Substitutions in a minibinder against a Roadblock/LAMTOR2 domain protein

The target is a Roadblock/LAMTOR2 domain-containing protein from Simonsiella muelleri.

Target sequence: MSRFPKAIDILSQIQELEGAIIFNFSTKEILGKITREIDLTAVVDILSTTVKHHQNLICELELLDMIEQTLITSNSYYHITYIVPQFDNVAVHAVVSRYTMLPYTIKMLEDAVYSMR

Starting binder, 94 residues: NNDSKSKYKLFILLTDTEQSVEEIAEKIKEKAKKYGISIKSLKIKGKKKILIKGASKEDLEELAKVIKEEAIGEAGAVDADDKYRILKINGGLN

Predicted structure:
Amino acid sequence: MSRFPKAIDILSQIQELEGAIIFNFSTKEILGKITREIDLTAVVDILSTTVKHHQNLICELELLDMIEQTLITSNSYYHITYIVPQFDNVAVHAVVSRYTMLPYTIKMLEDAVYSMR
Amino acid sequence: NNDSKSKYKLFILLTDTEQSVEEIAEKIKEKAKKYGISIKSLKIKGKKKILIKGASKEDLEELAKVIKEEAIGEAGAVDADDKYRILKINGGLN
């Protein structure tokens, strides 16, 4: 059972979603997931390291800023991570088909993030 | 390690507040004093950014917890290694 059922409901409305995971990138705790064609459970460690490395880069550049979102575009997928700014060290990661309407998918991801209470 | 030589930093990002960064900085100093947390350096880095350093990691983590508890709106953090905690505060401080 997800700790954020509203967020899971919103994420599930993304038709092109292949998988999603809500996780704590400090403890590696999984707080919710959607498994369609892609199960993200086995990669929570590498997802967590990736978020930390992006924030560490910002810190090493001395930009005095907080990571909010990353987008990795591959041949077949978008890999999108959002920081959940109302919790400590929580992020949402989604893998969606390249055929998605990206602005709409981004809006749905934002809605899911801001639904988390 | 020695508290005066700690490189740990607490960085505060402010959103959606009517309070000025100067007002919030003063409140943070008051809260640090109330909880016995000695801050060597608190610097305003713009209209929405405060950098705090010169205390132990443990003291700065405690200060971050106090700030979160006193936040008017929502607050959350991202930890950058053992070197930084970035705390984002919505709505200002009580």

The site on the target spans a helix bearing K52, Q55, N56 and C59, a loop from L63 to M66, and another loop from P85 to N89, along with F25 and the strand residue I83. The binder meets it mainly with its strands and one loop. All structures and binding outcomes here come from computation rather than measurement. Each trial alters the current lead, initially the starting design, and is compared with it. Substitutions always refer to the binder.

How does K45E/A75L/Y84L fare? It comes out far behind in the prediction. In the current lead, binder K45 rests against target L64, binder Y84 lies on target C59, and binder A75 only grazes the target's P85 loop. The variant reverses a charge, enlarges a small side chain and removes a ring. It cannot be placed reliably on the target, so the effects cannot be separated.

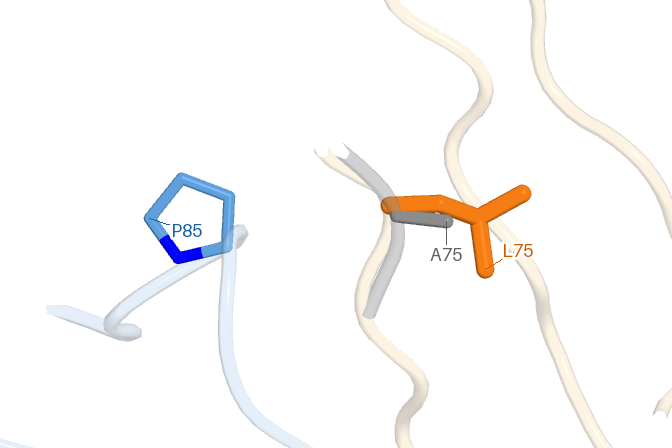
A75L is shown near target P85, with the old side chain gray, the new one orange and the target blue. Only one of the repeated predictions is pictured each time, with dashes for its possible hydrogen bonds; only those that persist from model to model count as bonds in the text.

What happens with A77N/D79Y/D81S? The prediction puts it far behind. All three original residues form hydrogen bonds: A77 through its backbone to target F87, D88 and N89, D79 to target N89, and D81 to target N56. No dependable complex emerges for the variant, perhaps because this polar network is disturbed.

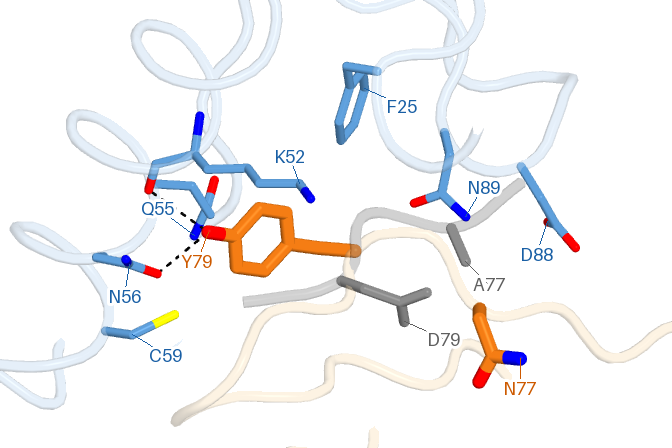
D79Y and A77N are shown with target residues including N56, D88 and N89.

Where does L13E/K45R land? It comes out behind in the prediction. Binder R45 keeps the lysine's contact with target L64. Binder L13, however, lay against target D65 and M66, and glutamate brings a negative charge close to that aspartate, making repulsion a plausible cause. Elsewhere, binder D81 loses its hydrogen bonds to target N56, and binder K68 its packing against target D88.

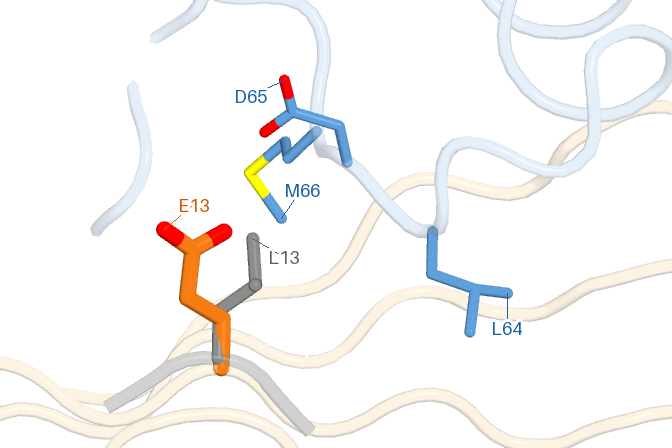
L13E is shown beside target L64, D65 and M66.

What is the effect of D79H/D81P? This pair falls far behind in the prediction. The binder's aspartates hydrogen-bond to target N89 and N56 respectively, while the variant has no trustworthy placement. Histidine changes shape and charge, and proline restricts the backbone and lacks an amide hydrogen, so either could unsettle the loop.

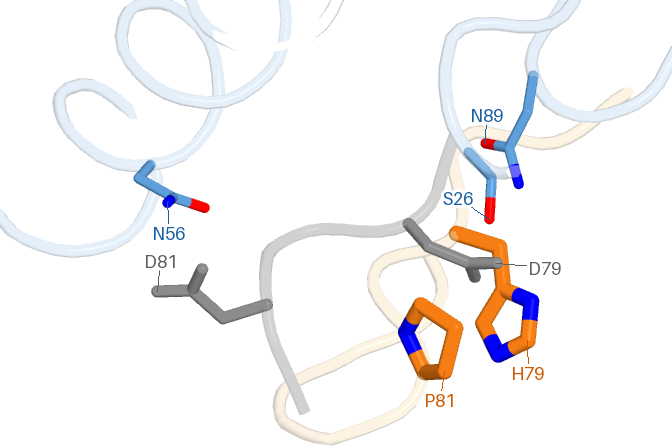
D79H and D81P appear with target S26, N56 and N89.

How does L13N/I86N compare? In the prediction it comes out behind. Binder L13 and I86 both touch target M66, and also reach target D65 and Q55 respectively. The new contacts are uncertain, but polar asparagines probably cover a methionine less well than hydrocarbon side chains do.

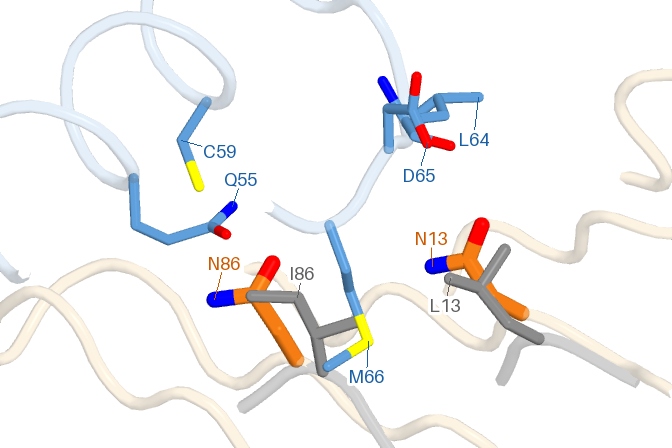
I86N and L13N are shown with target residues including Q55, D65 and M66.

What follows from E74M/G76L/A80I? The variant is far behind in the prediction. Binder E74 touches target Q86 and forms a salt bridge with target R117, binder G76 bonds backbone to backbone with target P85, and binder A80 skims the target helix. No clear binding arrangement replaces this one. Leucine may crowd the close approach that glycine allows, though it is not tested alone.

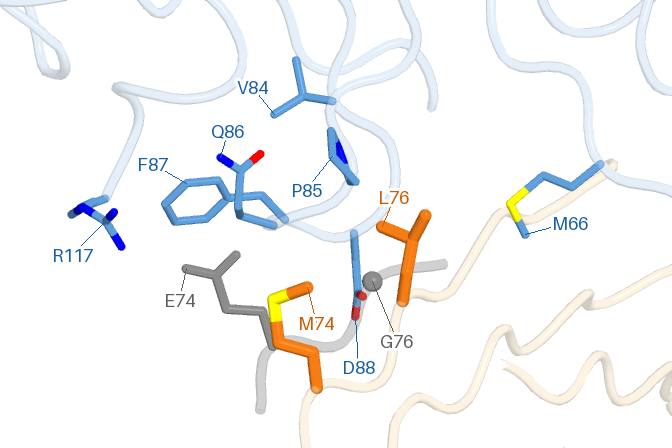
G76L and E74M appear with target residues including P85, Q86 and R117.

How does L13A/Y84F turn out? It ends up behind in the prediction. Binder F84 still lies on target C59, but alanine gives up the leucine's contacts with target D65 and M66, and the hydrogen bonds from binder D81 to target N56 disappear. Alanine seems too short here, although the missing tyrosine hydroxyl may also matter.

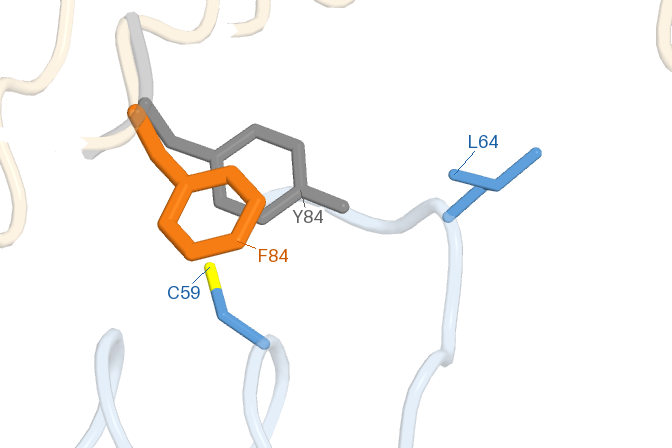
Y84F is shown near target C59 and L64.

What does K68M/K88T do? The prediction places it behind. Binder K68 forms a salt bridge with target D88, while binder K88 forms one with target E68 and leans on target M66. The variant's position is unresolved. Neither new residue can pair charges, and threonine may also be too short to cover the methionine.

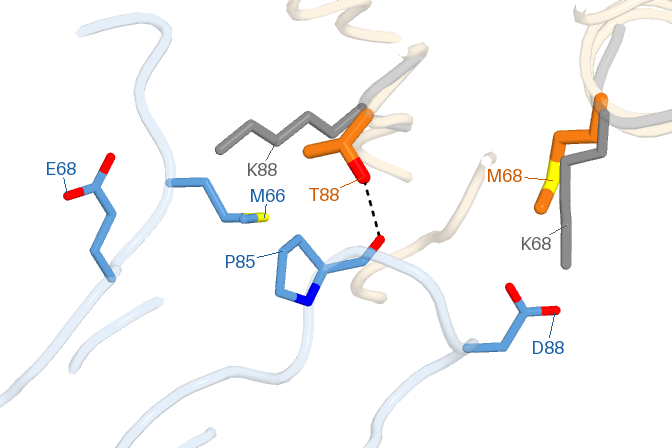
K88T and K68M are shown with target M66, E68, P85 and D88.

Where does E74P/V78T/Y84M stand? It comes out far behind in the prediction. Binder V78 nestles among target F25, Q55 and M66, while binder E74 and Y84 touch target Q86 and C59 respectively. With no reliable complex, the causes are conjecture: threonine brings a hydroxyl into a largely nonpolar spot, proline may distort the strand, and methionine replaces a flat ring.

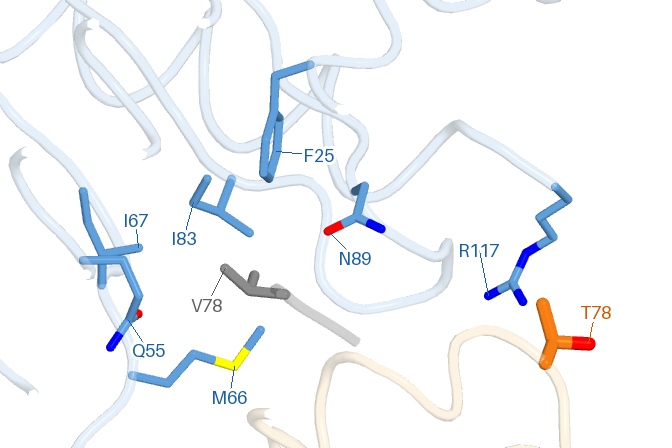
V78T, laid onto the current lead's pose, appears with target residues including F25, Q55 and M66.

What comes of A75R/V78F? It falls behind in the prediction. Arginine, like the alanine before it, hardly engages the target. Phenylalanine keeps the valine's partners and adds target V51, K52, I67 and I83, but binder K68 stops packing against target D88 and binder D81 loses its backbone bond to target N56. The ring may fit only by shifting the rest of the binder.

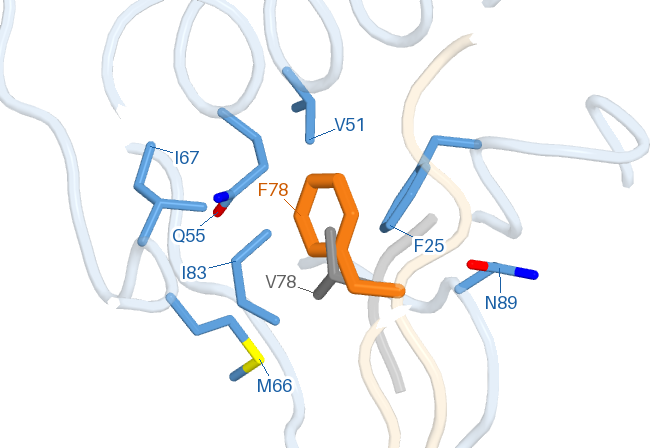
V78F is shown among target residues including F25, V51, M66 and I83.

How does E74Y/A77Q/D81S fare? It comes out ahead in the prediction and becomes the current lead, carrying all three substitutions forward. Binder Y74 gives up the salt bridge to target R117 and lies against target P85 as well as Q86. Binder Q77 keeps the backbone bonds to target D88 and N89, though not to F87, and binder S81 trades bonding to target N56 for contact with C59. Meanwhile, binder A80 gains target K52, and binder L13 leaves target M66. Aromatic rings often sit well on proline, which may explain part of the gain, but no substitution can take sole credit.

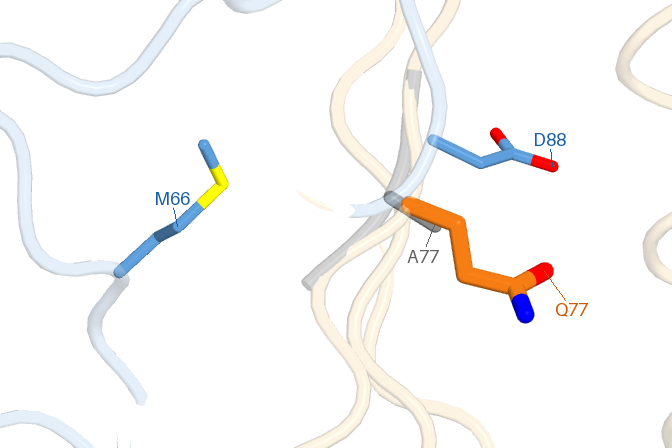
A77Q is shown with target M66 and D88.

What happens with K49I/D79Y/S81L? The prediction leaves it far behind. Binder K49 touches target L64 and hydrogen-bonds to its backbone, a bond that an isoleucine side chain cannot make. Binder D79 and S81 meet target N89 and C59 respectively, and larger residues may not fit there. The variant finds no convincing placement to confirm this.

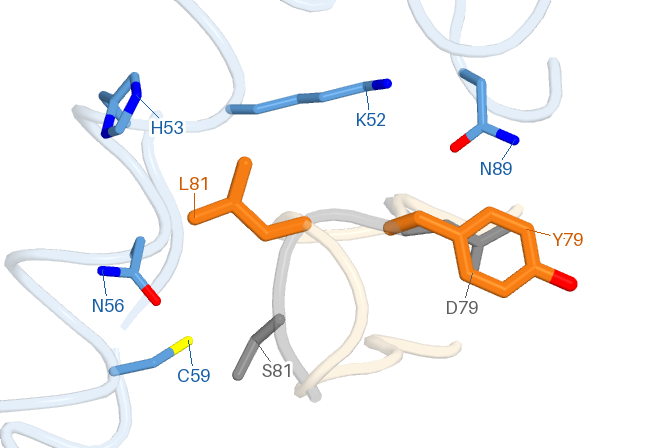
D79Y and S81L appear with target K52, H53, N56, C59 and N89.

Where does K68N/G76L/D79L land? It too comes out far behind in the prediction. The original residues hold one target loop, through a salt bridge to its D88 and hydrogen bonds to its P85 and N89. The new contacts cannot be established. Earlier trials that replaced binder G76 or D79 also fell far back, suggesting that these positions are sensitive.

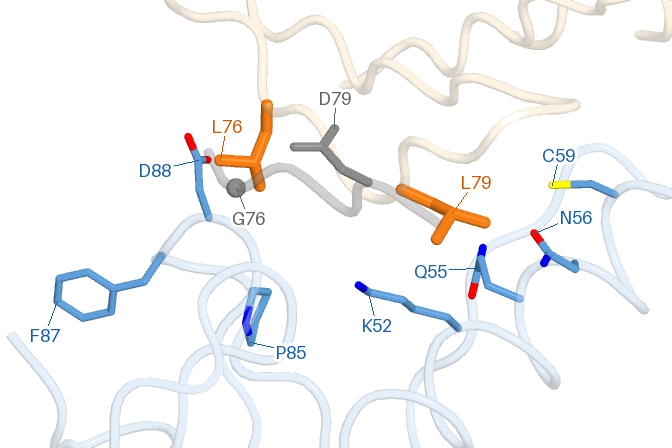
D79L and G76L are shown with target residues including N56, P85 and D88.

What is the effect of K49L/Q77V? This pair is far behind in the prediction. Leucine cannot reproduce the lysine's hydrogen bond to the backbone of target L64. Valine could in principle keep the glutamine's backbone bonds to target D88 and N89, but the complex is too uncertain to tell. Together with the K49I trial, this hints that the binder's lysine matters.

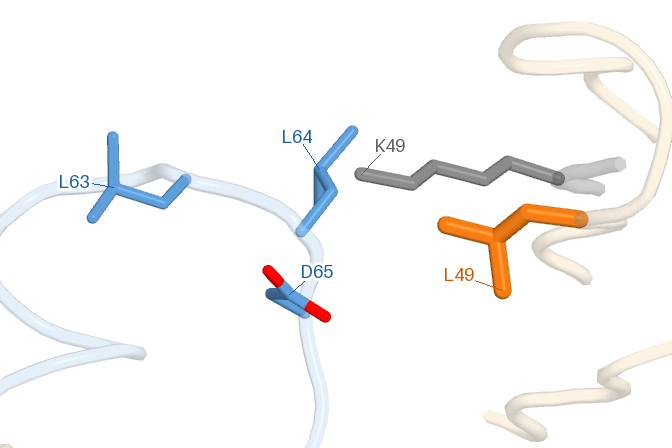
K49L, laid onto the current lead's pose, appears beside target L63, L64 and D65.

How does F11L/Y74K/A80M compare? The prediction puts it far behind. Binder L11 keeps target L64 but loses D65. Binder K74 keeps target Q86, loses P85 and bonds to the backbone of target M116. Binder M80 keeps target K52 and exchanges Q55 for F25 and S26. Elsewhere, binder D79 no longer packs against target N89, although new contacts form with target D88 and E60. Losing the aromatic rings may hurt, but these mixed changes do not explain so large a drop.

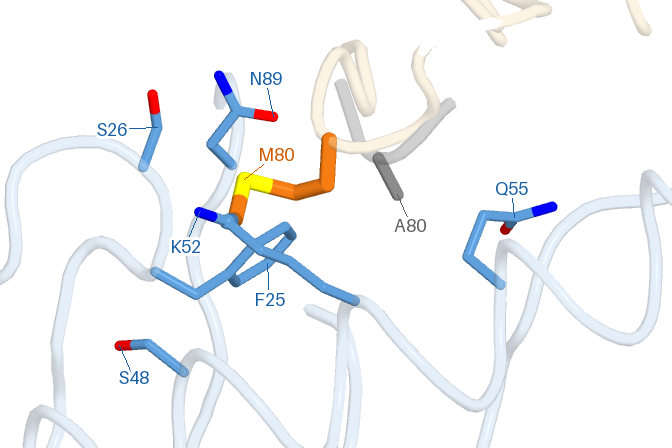
A80M is shown with target residues including F25, S26 and K52.

What does Q77Y/K88Y do? It comes out ahead in the prediction, and both substitutions are kept. Binder Y77 preserves the glutamine's backbone bonds and its contact with target D88. Binder Y88 loses the salt bridge to target E68 but stays on target M66 and reaches P85. Binder L13 regains target M66, while binder V78 loses target Q55. Fuller coverage of the methionine and proline is a plausible reason, though the two tyrosines are not tested separately.

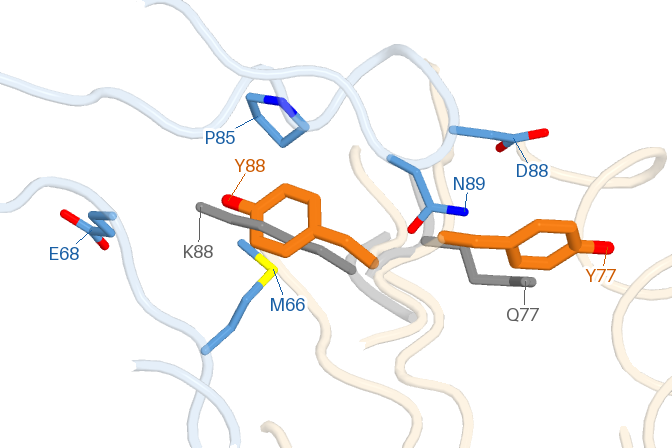
Q77Y and K88Y are shown with target M66, E68, P85, D88 and N89.

The best design overall carries E74Y/A77Y/D81S/K88Y. It comes out far ahead of the starting design in the prediction, and its interface is modelled with confidence.

Final sequence: NNDSKSKYKLFILLTDTEQSVEEIAEKIKEKAKKYGISIKSLKIKGKKKILIKGASKEDLEELAKVIKEEAIGYAGYVDASDKYRILYINGGLN

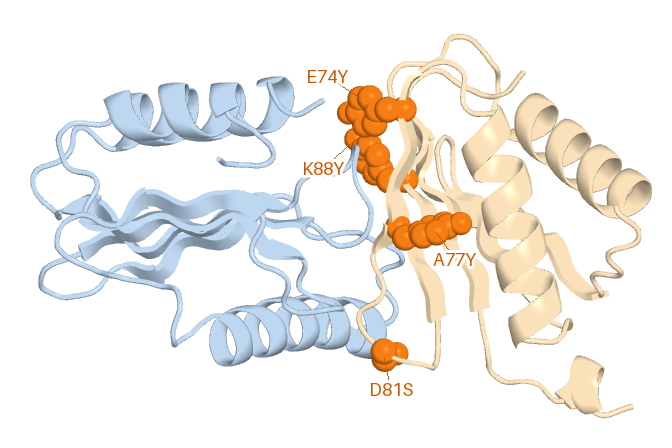
The whole final complex is shown with the target pale blue, the binder pale orange and the side chains that differ from the start as orange spheres.

The predictions favor a binder strand that hydrogen-bonds through its backbone to the target loop from P85 to N89. Binder G76 and position 77 supply those bonds, supported by binder D79 at target N89 and binder K68 at target D88. Position 77 keeps backbone bonding as alanine, glutamine or tyrosine. Around target L64, M66 and F25, the favored binder residues are the hydrophobic F11, L13, V78 and I86, with K45 against target L64 and K49 bonding to its backbone. Tyrosines at binder positions 74 and 88 cover target P85 in place of salt bridges, while binder A80 and Y84 offer a small side chain and an aromatic one to the target helix.

Because every trial combines substitutions, the cautions for single binder positions are inferences. The predictions favor avoiding acidic, polar or very short side chains at 13, bulk at 76 and 80, a large ring or a hydroxyl at 78, and proline at 74 or 81. They also favor leaving binder K49, K68 and D79 in place.